The binder covered a largely hydrophobic surface of the target, a methyltransferase FkbM domain-containing protein from Nostocales. Two of the target's β-strands offered backbone edges for hydrogen bonding there, flanked by aliphatic and aromatic side chains. The binder, a 67-residue minibinder, met this surface with two strands and a helix.

Target sequence: MHLIPNTYLFNYGLSSSNISAQSFTFYPNMAGNSTTKPSEKLEQREIMNQTLSNDMVEYLFQNQEVTGTLRTLSSVINELEINTIDLLKIDVEGEEYKVLQGIIPHDWNKIKQIVAEVHDIDGRIDKIESLLKNQDFNITIEKNSLMPDTLKTFNLYAVRT

Starting binder sequence: EEEEEEYPFVSQVLIIDKDGDLIMIGPYPDPSDGEGDEDEEEFRRRLRERALRFAARAARRLAERRR

The binder's first strand paired with the target between Asp86 and Asp91, and its second between Asn6 and Tyr12. Its helix lay across target residues including Leu9, Val115 and Tyr157.

All structures and binding outcomes here were predicted computationally, not measured in an assay. In each trial a script edited the reference, meaning the best design so far, and edits were carried forward only when they improved on it. Edits always name binder residues.

## Trial 1: Asp21Asn/Met24Val

In the binder's second strand, Asp21 hydrogen-bonded to the backbone of target Asn6, and Met24 rested against target Leu9. With Asp21Asn/Met24Val, the modelled complex seemed more tightly bound, and it became the reference. Both interactions survived, and binder Pro29 reached target Val66. Valine's preference for strands may have helped, though neither edit was tested alone.

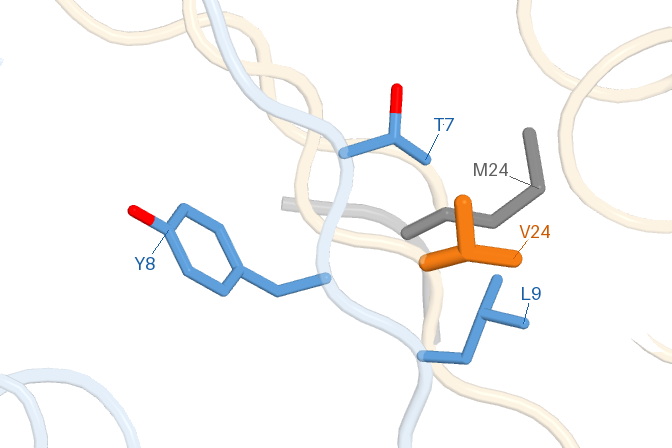
Met24Val beside target Thr7, Tyr8 and Leu9, with the old side chain gray, the new one orange and target residues blue. Only one of the repeated predictions is pictured each time, with dashes for its possible hydrogen bonds; the discussion ignores those that don't recur across predictions.

## Trial 2: Lys18Leu/Ile25Val

Binder Lys18, in a loop, touched target Thr84, while second-strand Ile25 lay against target Tyr12, Gly13 and Leu14. Lys18Leu/Ile25Val was predicted to make the binder less sticky toward the target. Leu18 kept its neighbour, but Val25 no longer reached target Gly13, so the shorter side chain may have left space unfilled.

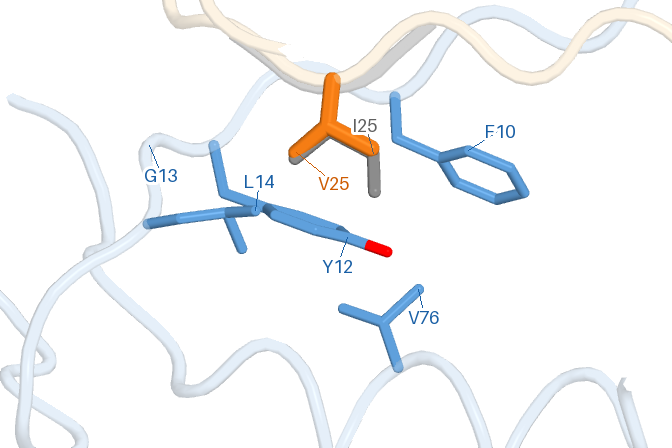
Ile25Val with target Tyr12, Gly13 and Leu14.

## Trial 3: Tyr28Pro

Binder Tyr28, in the loop after the second strand, leaned on target Asn11 and hydrogen-bonded to it through its own backbone. For the Tyr28Pro mutant, predicted binding was diminished. Pro28 touched target Phe24 instead, and binder Pro27 lost target Tyr12 and Phe24. Proline lacks an amide hydrogen and restricts the backbone, which could explain the lost bond and rearranged contacts.

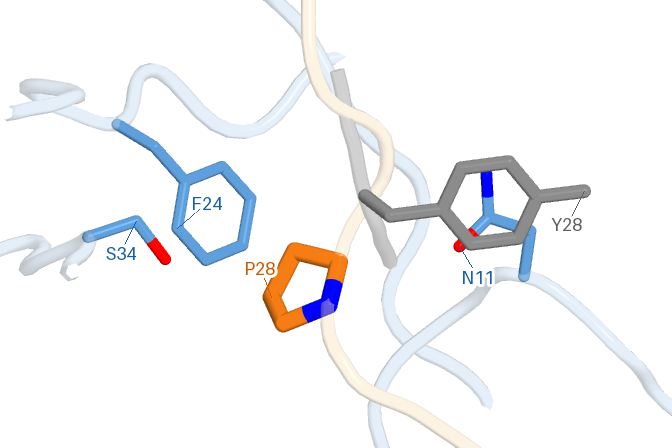
Tyr28Pro with target Asn11, Phe24 and Ser34.

## Trial 4: Phe54Leu

Phe54, on the binder's helix, only grazed target Lys89. With Phe54Leu, the binder was expected to bind more tightly, and the edit was kept. Leu54 made equally faint contact, so the contacts did not explain the gain. A smaller side chain may have been easier to accommodate.

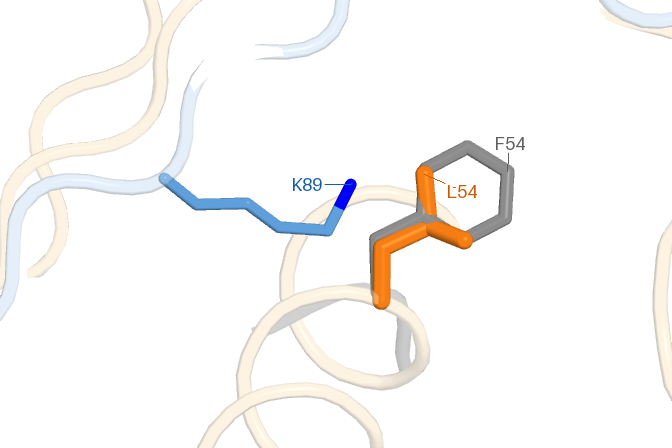
Phe54Leu beside target Lys89.

## Trial 5: Val13Asp/Lys18Leu/Gly26Trp

Binder Val13, in the first strand, touched target Leu14, and binder Lys18 touched target Thr84. Gly26, in the binder's second strand, paired with the backbone of target Phe10 and Tyr12. The Val13Asp/Lys18Leu/Gly26Trp variant was predicted to bind far less strongly than the reference.

Yet the new residues added hydrogen bonds, to target Asp91, Thr84 and Asn11 respectively. The cost of stripping water from a carboxylate beside leucine, or of housing tryptophan's bulk, may have outweighed them.

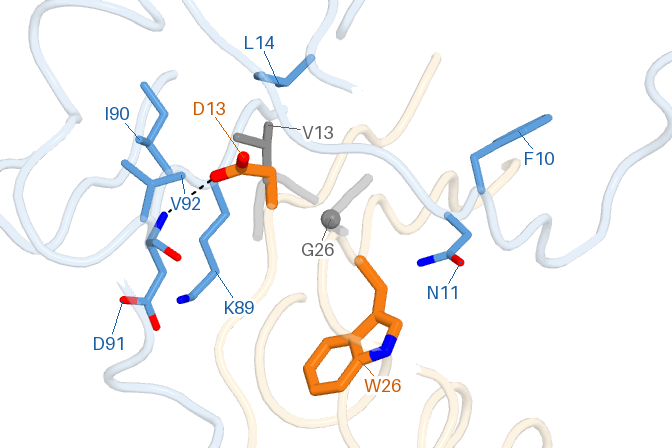
Val13Asp/Gly26Trp with target Phe10, Asn11, Leu14 and Asp91.

## Trial 6: Tyr28Asp/Pro29Val/Arg48Val

In the binder's loop, Tyr28 held target Asn11 and Pro29 met target Phe26, Gln64 and Val66. On its helix, Arg48 lay over target Thr7 and Leu9. With Tyr28Asp/Pro29Val/Arg48Val, the modelled complex seemed more loosely bound.

The binder shifted: Asp28 hydrogen-bonded to target Asn33 and Ser34, Val29 moved to target Leu9, Phe10 and Asn11, and Val48 found no lasting partner. Binder Ala58 and Arg61 also lost contacts, suggesting that the new loop arrangement came at the helix's expense.

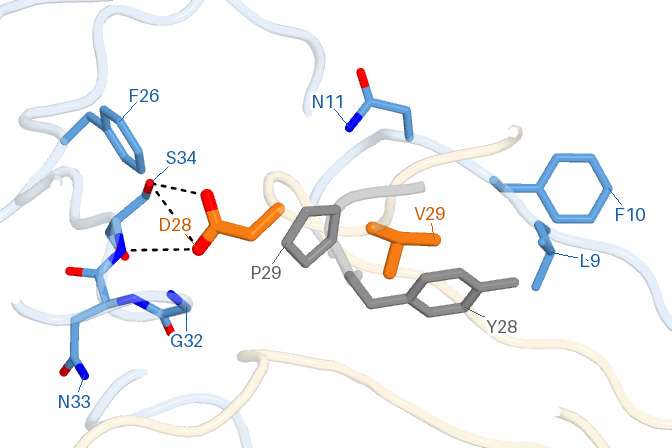
Tyr28Asp/Pro29Val near target Leu9, Asn11, Phe26 and Ser34, with the old binder laid onto the new pose.

## Trial 7: Ser11Gln/Leu14Tyr/Pro27Gly

Binder Ser11 brushed target Asp91 and Val92, first-strand Leu14 paired with target Lys89, and loop residue Pro27 sat against target Tyr12, Gly13 and Phe24. In the prediction, Ser11Gln/Leu14Tyr/Pro27Gly left the binder less sticky. Gln11 hydrogen-bonded to the backbone of target Leu14, and Tyr14 kept its pairing. Gly27 traded proline's packing for a backbone bond to target Tyr12, perhaps leaving the loop too flexible.

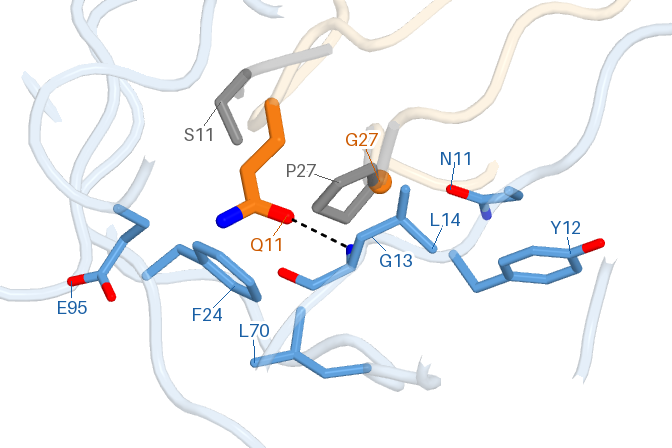
Ser11Gln/Pro27Gly with target Tyr12, Gly13, Leu14 and Phe24.

## Trial 8: Leu22Arg/Leu47Met/Arg61Ile

Leu22, in the binder's second strand, touched target Thr7, while helix residues Leu47 and Arg61 covered target Leu9 and Tyr157 respectively. For the Leu22Arg/Leu47Met/Arg61Ile mutant, computed binding was greatly diminished. Arg22 preserved the strand's contacts, but Met47 and Ile61 disengaged, and binder Arg44 and Ala58 lost target Leu9 and Val115. A poorly seated helix was a plausible cause.

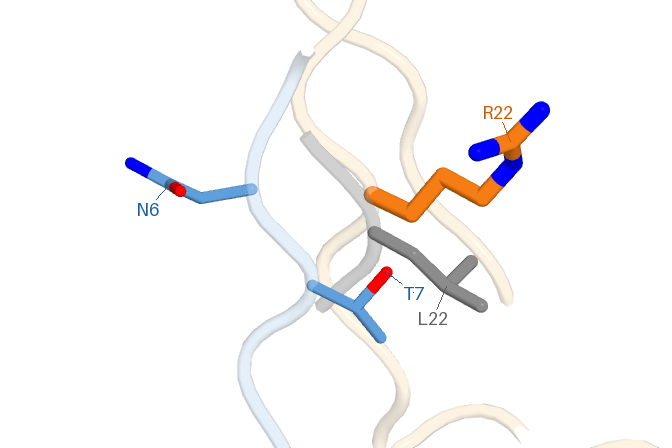
Leu22Arg beside target Asn6 and Thr7.

## Trial 9: Ile25Phe/Ala58Lys

Binder Ile25 touched target Tyr12 and Leu14, and helix residue Ala58 nestled against target Lys89 and Val115. With Ile25Phe/Ala58Lys, the binder was expected to bind much less tightly. Phe25 added target Phe10 and Val76, whereas Lys58 lost target Val115 and scarcely met target Lys89. A long, positive side chain probably suited that close spot beside another lysine poorly, although the phenylalanine may have contributed.

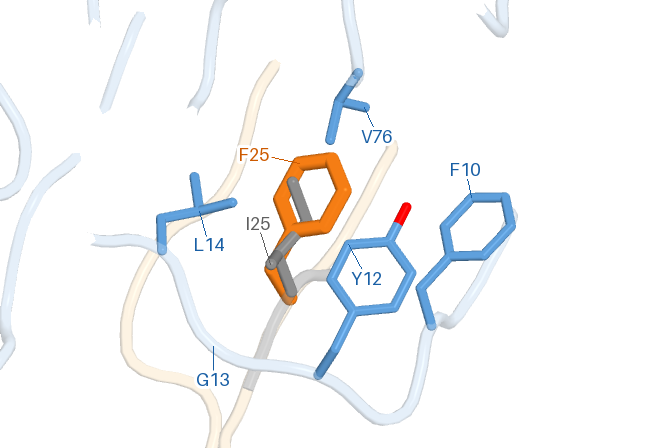
Ile25Phe with target Phe10, Tyr12, Leu14 and Val76.

## Trial 10: Asn21Thr/Arg44Asp/Ala58Leu

Binder Asn21 hydrogen-bonded to the backbone of target Asn6. On the binder's helix, Arg44 touched target Leu9, and Ala58 met target Lys89 and Val115. The Asn21Thr/Arg44Asp/Ala58Leu variant was predicted to bind less strongly than the reference.

Thr21 lost the hydrogen bond, and Asp44 hardly reached the target. Leu58 added target Leu87, but binder Leu62 lost target Gln113, again suggesting that bulk at position 58 disturbed the helix.

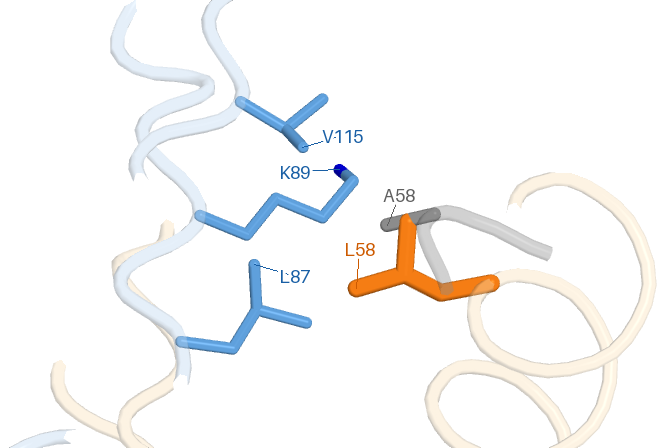
Ala58Leu with target Leu87, Lys89 and Val115.

## Trial 11: Ile15Phe

Ile15, in the binder's first strand, rested on target Ile85. With Ile15Phe, the modelled complex seemed more loosely bound. The ring also reached target Leu73, Ile82 and Leu88, but binder Ile23 lost its own contact with target Ile82. The larger residue may have crowded a hydrophobic cluster that already fitted well.

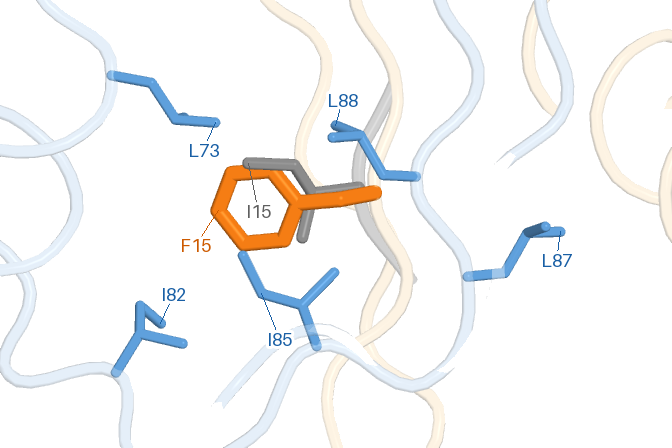
Ile15Phe among target Leu73, Ile82, Ile85 and Leu88.

## Trial 12: Ile16Leu/Val24Phe

The binder's strand residues Ile16 and Val24 lay against target Leu87 and Leu9 respectively. Ile16Leu/Val24Phe was predicted to leave the binder about as sticky as before, and was not kept. Both contacts and the backbone pairing persisted, suggesting that these positions accepted hydrophobic side chains of several shapes.

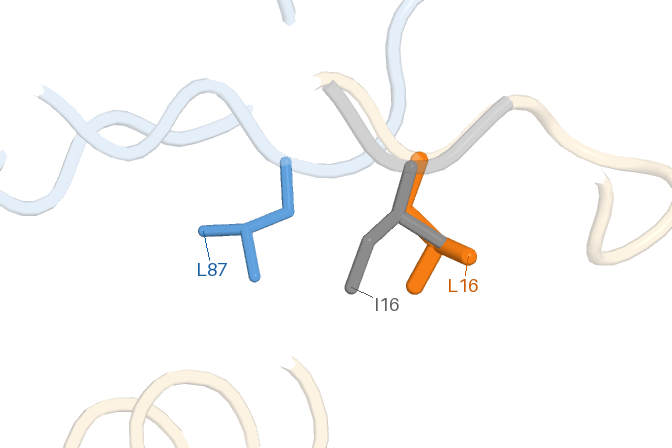
Ile16Leu beside target Leu87.

## Trial 13: Phe9Ile/Leu22Met

Binder Phe9, in a loop, skimmed target Phe26 and Ser34, and binder Leu22 touched target Thr7. For the Phe9Ile/Leu22Met mutant, predicted binding was diminished. Ile9 made no lasting contact, Met22 kept leucine's partners, and binder Arg44 slipped off target Leu9. These small changes did not point to a clear cause.

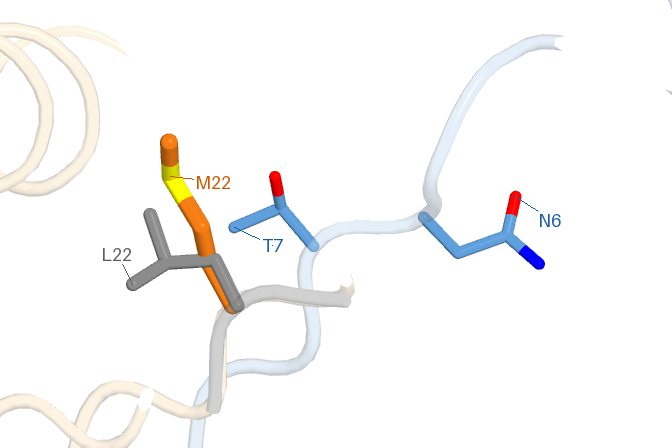
Leu22Met beside target Asn6 and Thr7.

## Trial 14: Gln12Glu/Gly26Ile

Binder Gln12 paired through its backbone with target Asp91, as binder Gly26 did with target Phe10 and Tyr12. With Gln12Glu/Gly26Ile, the binder was expected to bind more tightly, and both edits entered the reference.

The pairing held, Ile26 touched target Phe26, and target Leu9 gained binder Tyr28 while losing binder Arg48. Replacing flexible glycine with strand-favoring isoleucine may have outweighed the like charge that Glu12 placed near target Asp91, but the edits were not separated.

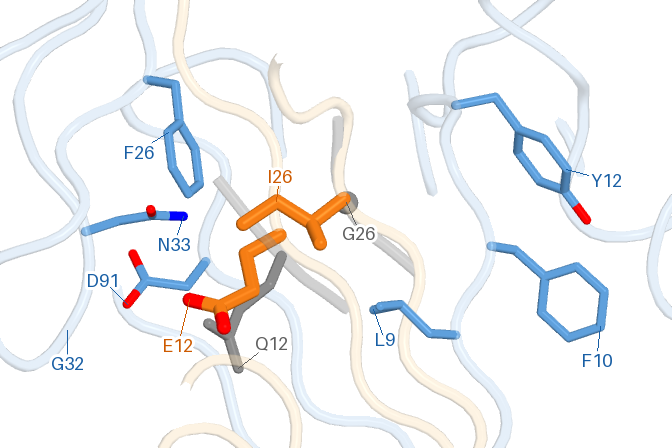
Gln12Glu/Gly26Ile with target Phe10, Tyr12, Phe26 and Asp91.

## Trial 15: Leu14Phe/Ile26Ala

Binder Leu14 lay along target Lys89, and binder Ile26 touched target Phe26. The Leu14Phe/Ile26Ala variant was computed to bind less strongly than the reference. Phe14 kept leucine's contacts, while Ala26 retained only its backbone bonds. This fitted a preference for a medium-sized, branched residue at position 26, without excluding a cost from Phe14.

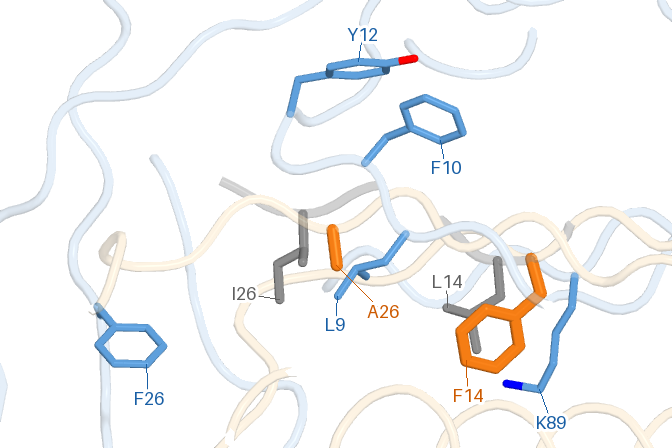
Leu14Phe/Ile26Ala with target Phe10, Tyr12, Phe26 and Lys89.

## Trial 16: Ile16Val/Leu54Thr

Binder Ile16 touched target Leu87, and binder Leu54 by now met target Gly32. With Ile16Val/Leu54Thr, the modelled complex seemed about as tightly bound, so the reference stood. Val16 kept the same partners, and Thr54 touched target Lys89. Neither position appeared to need a large side chain.

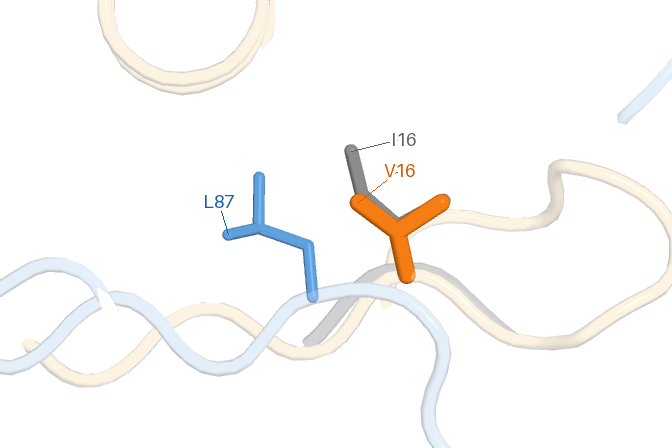
Ile16Val beside target Leu87.

## Trial 17: Ile16Val/Gly36Thr/Arg65Ile

Binder Ile16 touched target Leu87, while loop residue Gly36 had no stable target partner. Near the end of the binder's helix, Arg65 formed a salt bridge with target Glu142 and leaned on target Tyr157. Ile16Val/Gly36Thr/Arg65Ile was predicted to make the binder stickier, and all three edits were kept.

Val16 and Thr36 changed no contacts. Ile65 settled against target Thr140 and Tyr157, and binder Arg61 took over the salt bridge. The helix may thus have gained hydrophobic packing without sacrificing the charge pair, though no edit was isolated.

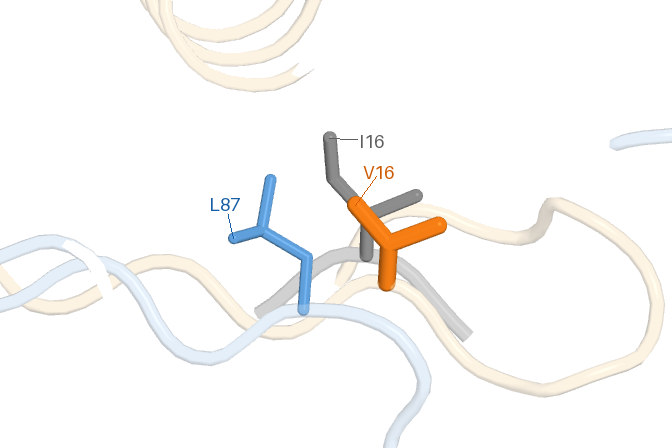
Ile16Val next to target Leu87.

## Trial 18: Val10Leu

Val10, in the loop before the binder's first strand, had no persistent target contact in the reference. For the Val10Leu mutant, predicted binding was essentially preserved, and the reference was unchanged. Leu10 reached target Gly32, but this peripheral contact apparently added little.

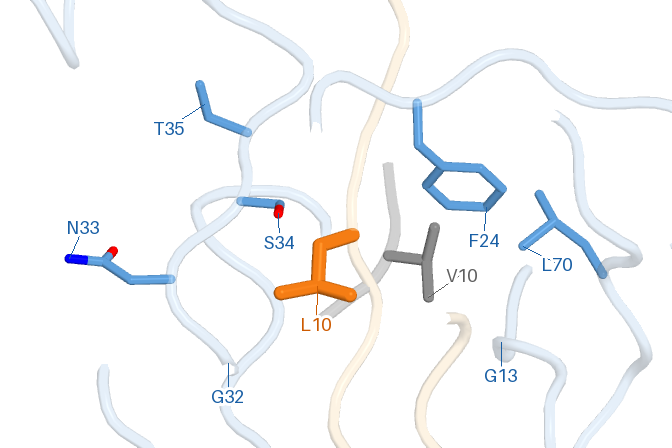
Val10Leu near target Gly32, Asn33 and Ser34.

## What this target wants from a binder

The best design came from trial 17 and was predicted to bind far better than the start, with a confidently modelled interface. It carried Gln12Glu/Ile16Val/Asp21Asn/Met24Val/Gly26Ile/Gly36Thr/Phe54Leu/Arg65Ile.

Final binder sequence: EEEEEEYPFVSEVLIVDKDGNLIVIIPYPDPSDGETDEDEEEFRRRLRERALRLAARAARRLAEIRR

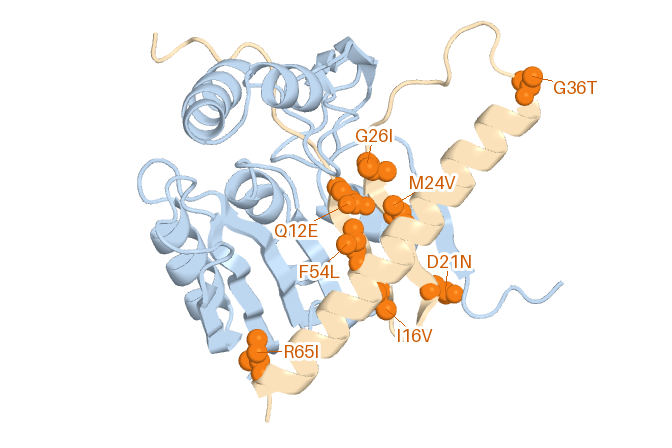
The whole final complex, with the target pale blue, the binder pale orange and side chains that differ from the start as orange spheres.

The predictions favored a binder built on backbone pairing, with positions 12, 14 and 16 along the target's Asp86 to Asp91 edge, and 22, 24 and 26 along its Asn6 to Tyr12 edge. Medium-sized aliphatic side chains suited these strands, notably binder Val13, Ile15, Ile23, Ile25 and Ile26, while positions 16 and 24 tolerated other hydrophobic shapes. Binder Asn21 supplied a hydrogen bond at one end of the second strand, and Pro27, Tyr28 and Pro29 fitted the loop beyond it around target Asn11, Phe24 and Phe26.

On the binder's helix, the favored arrangement kept Arg44 and Leu47 over target Leu9, something smaller than phenylalanine at 54, and a small alanine at 58. Binder Arg61, Leu62 and Ile65 covered target Tyr157, with the arginine also pairing with target Glu142.

The predictions argued directly against phenylalanine at binder position 15 and proline at 28. Less certainly, because the edits came in groups, they disfavored charge at 13, large rings at 25 and 26, glycine at 27 and bulk at 58. Several variants gained contacts or hydrogen bonds and still fared worse, so the predictions favored side chains that fitted their space and left their neighbours' contacts intact.